# Designing a minibinder against a B12-binding domain

The target is a B12-binding domain-containing protein from Actinomycetes, possibly a single domain of it. All structures and binding outcomes described here come from computation, and none has been measured.

Target sequence: MLTPLHNGWFRQPEARHVLLTTVASDAHTWNLVYLELLLVELGREVTNLGPCVPVSTVVESCRRRPPALLVVSTVNGHGAADGLELVRSLYRDPATRAVPAVIGGKLGIGGAAGECRRDLLAAGYRAVYEDTDPETPYEFLARALDTAAGPAGHVRDSA

Starting design: SYLDDFLEKMEELQAKAKEEGLSPEEIKEKLNEIRKEMEKKYPDRVVLNSVFSKQQAENASFAEDFLNFKPGSW

Structure prediction before any mutation:
Amino acid sequence: MLTPLHNGWFRQPEARHVLLTTVASDAHTWNLVYLELLLVELGREVTNLGPCVPVSTVVESCRRRPPALLVVSTVNGHGAADGLELVRSLYRDPATRAVPAVIGGKLGIGGAAGECRRDLLAAGYRAVYEDTDPETPYEFLARALDTAAGPAGHVRDSA
Amino acid sequence: SYLDDFLEKMEELQAKAKEEGLSPEEIKEKLNEIRKEMEKKYPDRVVLNSVFSKQQAENASFAEDFLNFKPGSW
Repeated sequence: MLTPLHNGWFRQPEARHVLLTTVASDAHTWNLVYLELLLVELGREVTNLGPCVPVSTVVESCRRRPPALLVVSTVNGHGAADGLELVRSLYRDPATRAVPAVIGGKLGIGGAAGECRRDLLAAGYRAVYEDTDPETPYEFLARALDTAAGPAGHVRDSA
Repeated sequence: SYLDDFLEKMEELQAKAKEEGLSPEEIKEKLNEIRKEMEKKYPDRVVLNSVFSKQQAENASFAEDFLNFKPGSW
């Protein structure tokens, strides 16, 4: 329910809930299976939206049941633009603006990975995982979950 | 652990598929066997049941995506 029940307040994020998704252009499935199992090992309740997920579906899922962390996966090498659209749409909506988001996978092609990372962070992702990073996906997600729970992970939109 | 066992089985099947030139259909059969084996060994872990059943029915590139996946990697 997305009505302002407390004079403009929105649904509270569920501390253990993680929303896991792809972007619309990405049909990859096996990385999602791995990520879901990894998040369960980290003690989280996972909603896995599957491959080829439109931005509107992600935002609606976040409105209905705000997660403590949104994890966006794209490994097709071309998904950064969809990732930018997703976080911008999430940030634009007052009901979902507070949901912390991270994105990971294979983000850059042709040596543009550094630019993709910079653009994604500037658009609002809390952290970006690249397949060339020395950190493991487990270490990255554990850290992302820890920072989402702390004061630094609580982003205010009304500055 | 469940995750370690899963990753080991994925790596073993990938190696076999490349070495023996398994067809996409043979890969799907082997993945289904692994899913059933994991379900028997870990009956309290329902995650693979829901994901495999839904994804397998709807994803024509399931086997090809499997070959490109690097176990333990995003």

The starting design is a 74-residue minibinder with four helices. Its Phe6, Met10, Leu31, Phe52, Phe62, Phe66 and Phe69 gather around target Trp30. Binder helices 1 and 3 also cover target Val33, Tyr34 and Leu37, and binder Arg45 forms a salt bridge with target Glu41. At the end of the binder's tail, Trp74 lies among target residues including Leu35, Val71, Tyr129 and Phe140, hydrogen bonding to target Ser73 and the backbone of target Gly104.

Each trial is compared with the parent sequence, meaning the best design so far, initially the starting design. Edits always refer to binder residues.

1. In the presence of F6Y and F66K, predicted binding appears greatly diminished. In the parent sequence, binder Phe6 touches target Trp30, Val33 and Leu37, while binder Phe66 also meets that tryptophan. A hydroxyl and a charge may be costly in these nonpolar surroundings, but the variant cannot be placed reliably, so its contacts are unknown. Neither edit is kept.

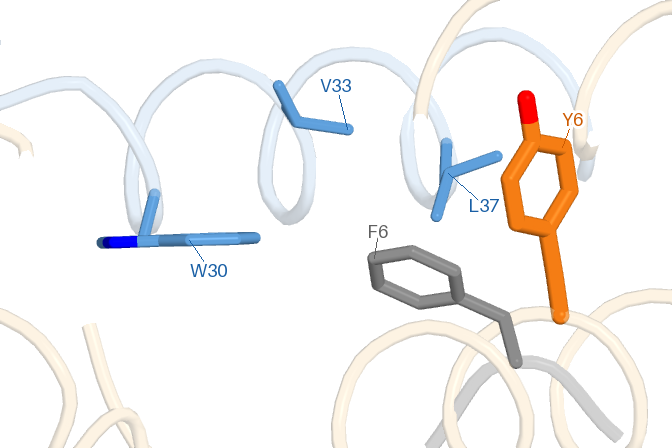
F6Y beside target Trp30, Val33 and Leu37, with the old side chain gray, the new one orange and target residues blue. The close-ups each come from a single predicted structure, whose polar contacts are dashed; the text follows the consensus of the predictions, so the two can differ.

2. The variant with F52Q and F69M gives a predicted affinity loss. Binder Phe52 rests against target Trp30, which glutamine only grazes. Binder Phe69 spans target Trp30, Asn31 and Tyr34, whereas methionine reaches only Trp30. Both edits remove a broad aromatic face, so either could be responsible, and both are dropped.

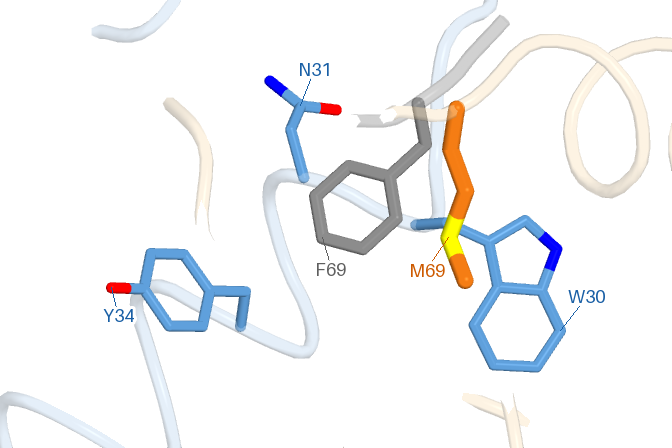
F69M with target Trp30, Asn31 and Tyr34.

3. Consider M10L with S61N, a pair predicted to improve binding. In binder helix 1, Leu10 meets target Trp30 as methionine does, and binder loop position 61 has no stable target contact before or after. These contacts do not explain the gain, although binder Gln55 now reaches target Val33 and binder Asn59 reaches target Thr29. Both edits enter the parent sequence.

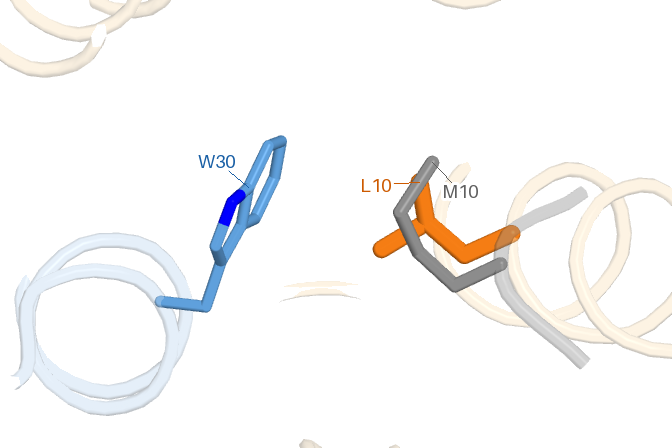
M10L with target Trp30.

4. The variant with F69W and W74Q is computed to be strongly affinity-lowering. No reliable bound arrangement emerges. The first edit enlarges a ring lying against target Trp30, Asn31 and Tyr34. The second replaces the tail's extensively surrounded indole with a smaller, polar amide, which seems the likelier cause, although the edits are not separated. The parent sequence stands.

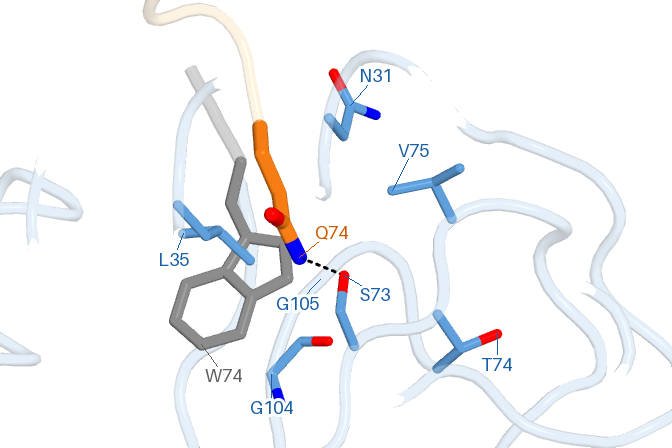
W74Q with target residues including Leu35, Ser73, Gly104 and Gly105.

5. With L3V and Q55Y introduced, predicted affinity holds about steady. Binder Val3 retains leucine's contacts with target Leu37, Leu38 and Glu41 and adds Tyr34. In helix 3, binder Tyr55 keeps target Thr29 and Val33, adds Leu32, Gly50 and Pro51, and hydrogen bonds to Asn48. Meanwhile binder Asp65 loses its hydrogen bonds to the target backbone. Added contacts need not bring a net gain, and neither edit is kept.

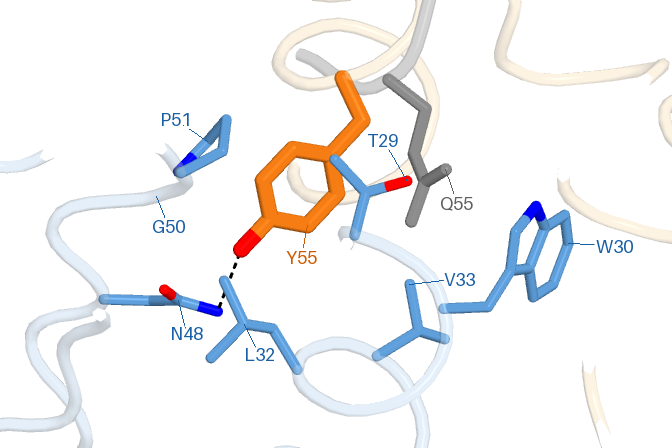
Q55Y with target residues including Thr29, Leu32, Val33, Asn48 and Pro51.

6. In the presence of Q55L and F69W, predicted binding appears greatly enhanced. Binder Leu55 keeps glutamine's contacts with target Thr29 and Val33 and adds Leu32, plausibly a better match for this largely nonpolar patch. Binder Trp69 meets target Trp30, Asn31 and Tyr34 as phenylalanine does, but with a larger ring system. The credit cannot be divided, though the result points further to W74Q as the problem in trial 4. Both edits join the parent sequence.

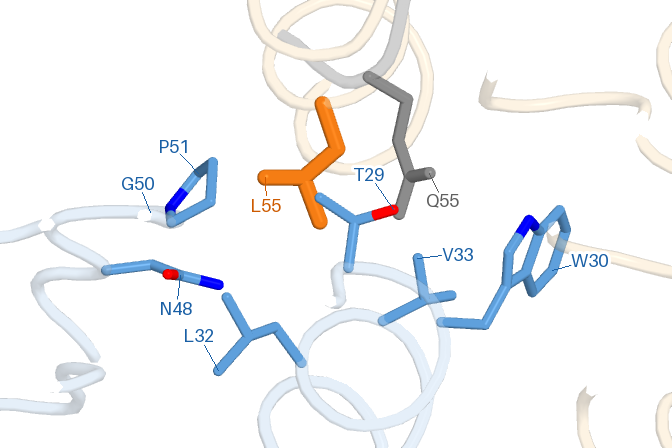
Q55L with target residues including Thr29, Trp30, Leu32 and Val33.

7. The variant with E58Y and W74N gives a large predicted affinity loss. Binder Tyr58 keeps glutamate's contact with target Pro51 and adds Gly50. Binder Asn74, however, only skims the site that tryptophan fills, losing the hydrogen bonds to target Ser73 and Gly104. A small amide probably cannot replace the buried indole. Both edits are discarded.

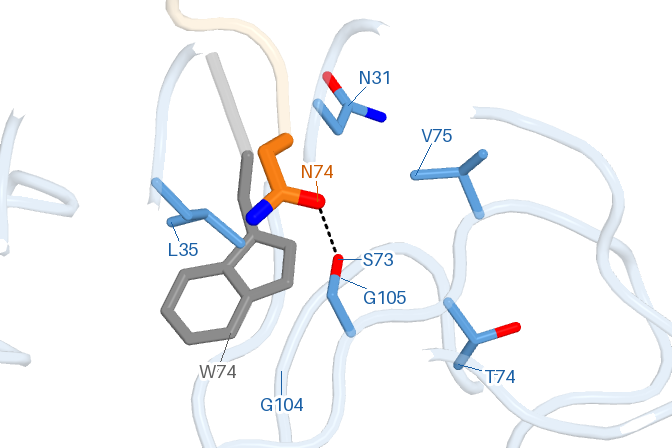
W74N with target residues including Asn31, Leu35, Ser73 and Gly104.

8. Consider D4Q with E58Q, which tends to leave modelled binding alone. Binder position 4, in helix 1, has no lasting target contact with either side chain. Binder Gln58 touches target Pro51 just as glutamate does, suggesting that this contact does not need a negative charge. The parent sequence is unchanged.

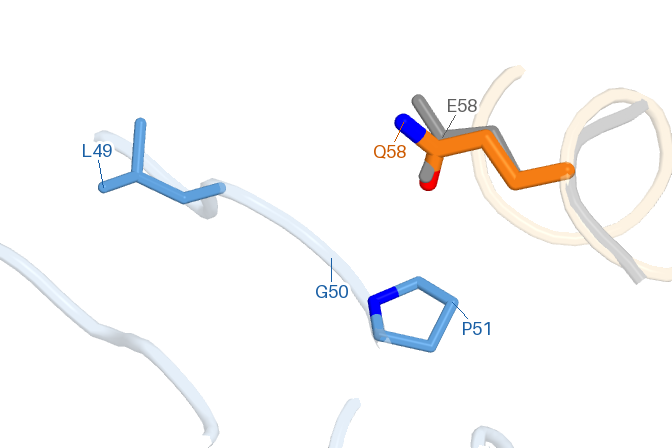
E58Q with target Leu49, Gly50 and Pro51.

9. The variant with K54Q and G72F is predicted to be strongly affinity-lowering. Binder Lys54 lies against target Asn48 and hydrogen bonds to its backbone, while glutamine finds no steady partner. Binder Phe72 only brushes target Tyr34, much as glycine does. The cost may come from an unreplaced contact at position 54 or from restricting the tail's backbone. Neither edit is kept.

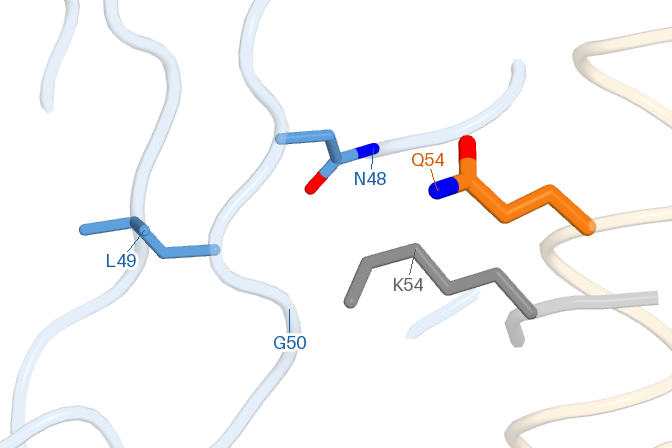
K54Q with target Asn48, Leu49 and Gly50.

10. With F66K and W69L introduced, predicted affinity falls sharply. Binder Lys66 gives up phenylalanine's contact with target Trp30 and only grazes His28. Binder Leu69 retains target Trp30 but loses Asn31 and Tyr34, echoing methionine in trial 2. Binder Phe52 also loses its contacts, so the aromatic cluster appears to loosen. The parent sequence stays.

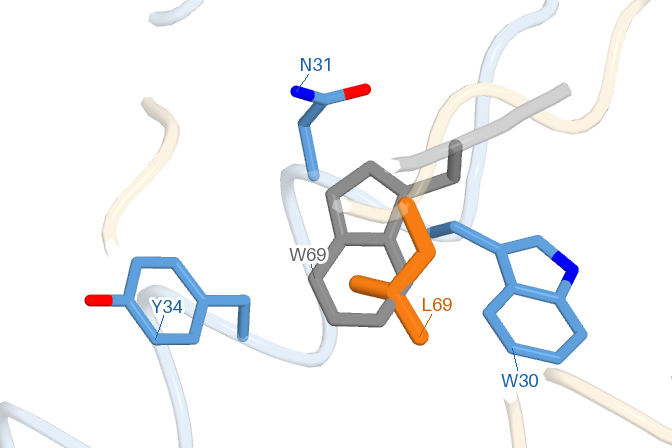
W69L with target Trp30, Asn31 and Tyr34.

11. In the presence of K16E and S73G, predicted binding appears essentially unaffected. Binder position 16 has no stable target contact with either charge. Binder position 73 makes only glancing contact with target Tyr34 and Pro137, whether serine or glycine. Both side chains seem to contribute little, and the edits are not carried forward.

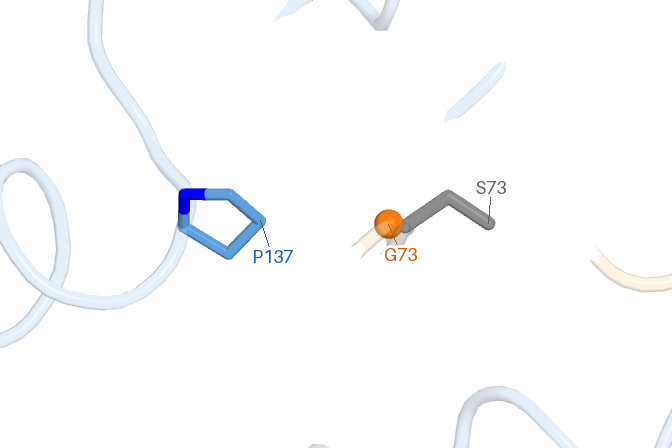
S73G with target Pro137.

12. The variant with F52R and L55M gives a large predicted affinity loss. Binder Phe52 and Leu55 together cover target Thr29, Trp30, Leu32 and Val33, yet neither replacement holds a steady contact. Arginine's charge probably suits this nonpolar surface poorly and may pull neighbouring methionine away, though methionine's own effect is unknown. Both edits are dropped.

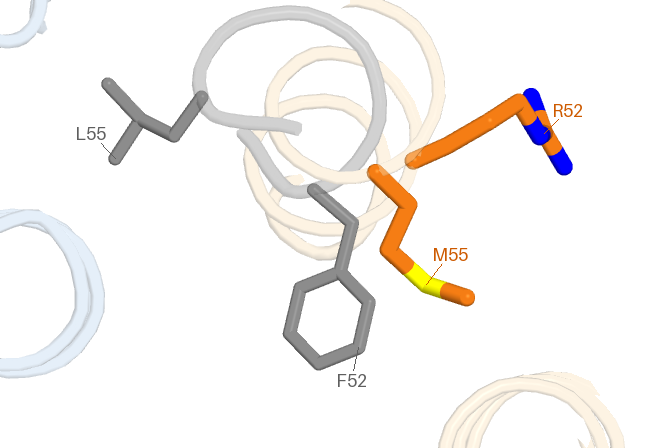
L55M and F52R, with the old binder overlaid on the new pose and no target residues drawn.

13. Consider F62K with D65Y, a pair expected to worsen binding greatly. In helix 4, binder Phe62 contacts target Thr29, Trp30 and Val33 and makes a backbone hydrogen bond to Trp30. Lysine keeps none of this. Binder Tyr65 reaches target Ala27 and His28, where aspartate only skims Trp30, but this apparently cannot compensate. The parent sequence is retained.

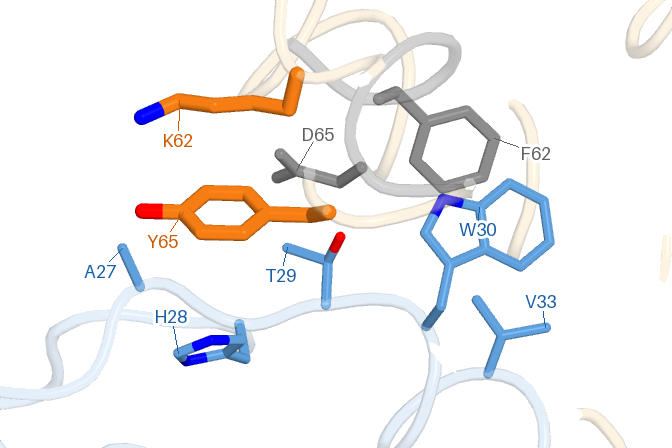
F62K and D65Y with target Ala27, His28, Thr29, Trp30 and Val33.

14. The variant with L55F and F66N is modelled as affinity-lowering. Binder Phe55 leaves leucine's patch of target Thr29, Leu32 and Val33 for Asn48, Gly50 and Pro51. Binder Asn66 still touches target Trp30 and adds hydrogen bonds to Thr29 and the Trp30 backbone. Vacating the nonpolar patch may outweigh those bonds. Neither edit is kept.

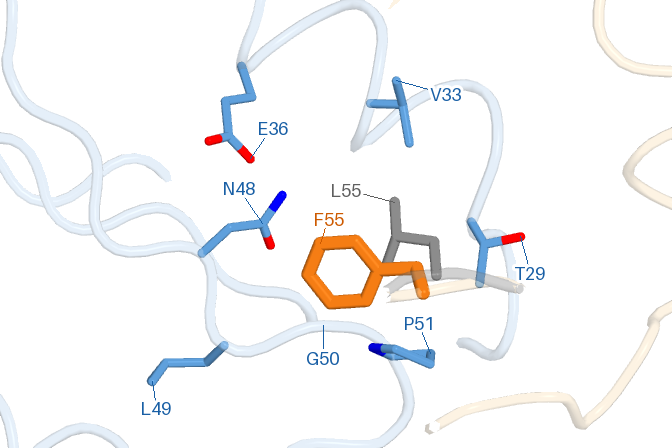
L55F with target residues including Thr29, Val33, Asn48, Gly50 and Pro51.

15. With L7D and G72V introduced, computed affinity falls steeply. Binder Asp7 keeps leucine's contact with target Tyr34 and adds a hydrogen bond, while binder Val72 remains as peripheral as glycine. These contacts do not explain the loss. Partly burying a charge may be costly, or, as suggested in trial 9, the tail may need glycine's flexibility. Both edits are discarded.

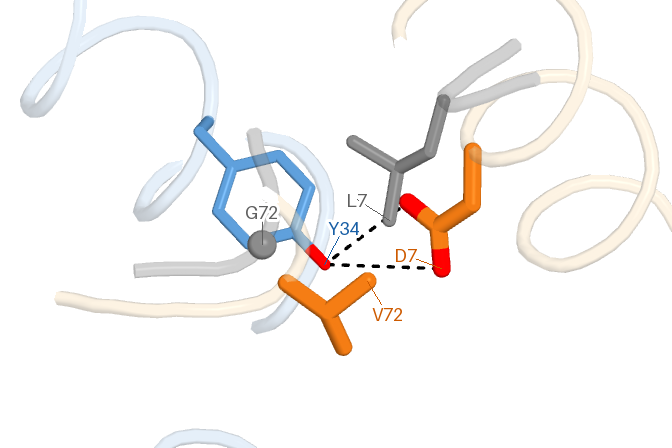
L7D and G72V with target Tyr34.

16. In the presence of K54R and F66T, predicted binding appears little changed. Binder Arg54 trades lysine's contacts with target Asn48 for a salt bridge with target Glu36. Binder Thr66 stays against target Trp30 and hydrogen bonds to it. Each seems to offer a workable alternative, so binder position 66 need not always be aromatic. The parent sequence remains.

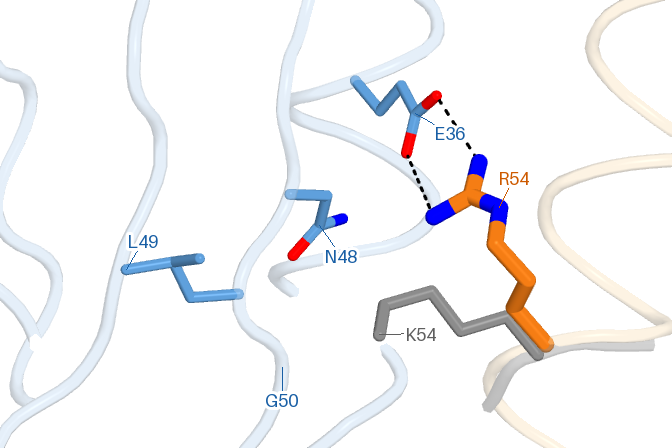
K54R with target Glu36, Asn48, Leu49 and Gly50.

17. The variant with L3E and F66L gives a large predicted affinity loss. Binder Leu3 touches target Leu37, Leu38 and Glu41, whereas glutamate loses Leu37 and brings a negative charge close to Glu41. Binder Leu66 preserves the contact with target Trp30. Repulsion and lost nonpolar cover make L3E the likelier cause, though it is not isolated. Neither edit is kept.

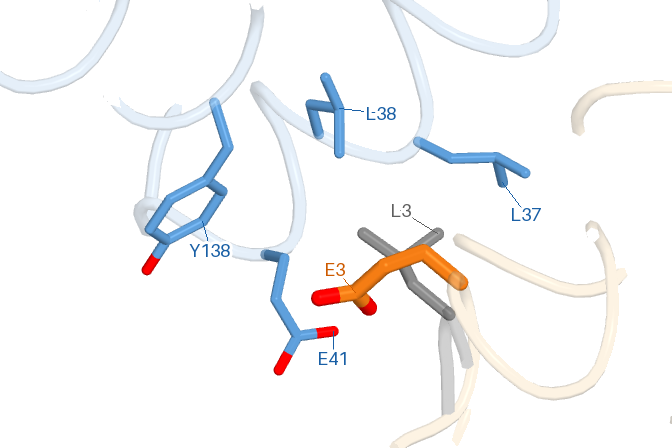
L3E with target Leu37, Leu38, Glu41 and Tyr138.

18. Consider Y2E with L31V, a pair predicted to worsen binding greatly. Binder Tyr2 lightly brushes target Leu37 and Glu41, and glutamate has no steady contact. In helix 2, binder Val31 still meets target Trp30, as leucine does. Such small differences explain little, but binder Lys54, Leu55 and Glu58 all lose contacts, suggesting a wider shift. Both edits are dropped.

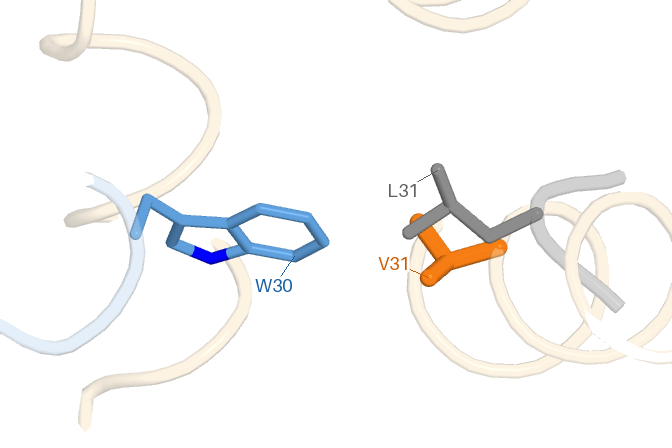
L31V with target Trp30.

The best design overall comes from trial 6 and carries M10L, Q55L, S61N and F69W. Its predicted binding is far better than that of the starting design, and its interface is modelled with confidence.

Final design: SYLDDFLEKLEELQAKAKEEGLSPEEIKEKLNEIRKEMEKKYPDRVVLNSVFSKLQAENANFAEDFLNWKPGSW

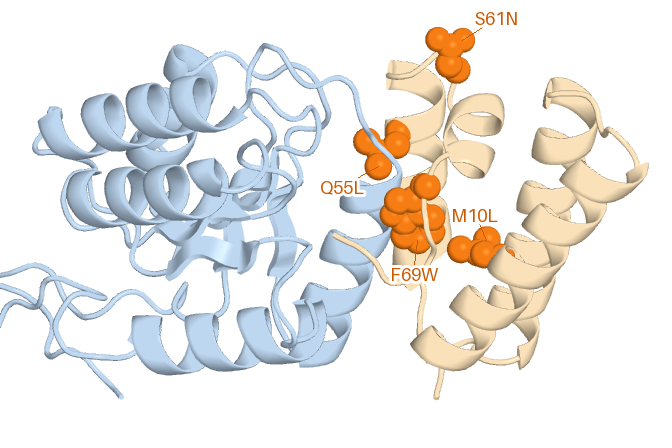
The final complex, with the target pale blue, the binder pale orange and the side chains changed by M10L, Q55L, S61N and F69W as orange spheres.

The predictions favor a binder that surrounds target Trp30 and its neighbours with large nonpolar side chains. On the binder, that means phenylalanine at 52 and 62, leucine at 31, and tryptophan at 69 extending to target Asn31 and Tyr34. Leucine at binder position 55 suits target Thr29, Leu32 and Val33, while binder Leu3, Phe6 and Leu7 continue the nonpolar cover along the target helix. Binder Trp74 appears to be a second anchor, combining bulk with hydrogen bonds, and Gly72 may help the tail position it.

At the margins, the favored design keeps binder Arg45 paired with target Glu41 and a positive side chain at binder position 54. Binder positions 4, 16, 58 and 73 look more tolerant, and 66 accepts threonine, at least alongside Arg54. The predictions disfavor charges in the cluster around target Trp30, acidic residues on the contact face of binder helix 1, smaller side chains at binder positions 69 and 74, and bulk at 72. Because every trial pairs two edits, these preferences for single positions remain inferences.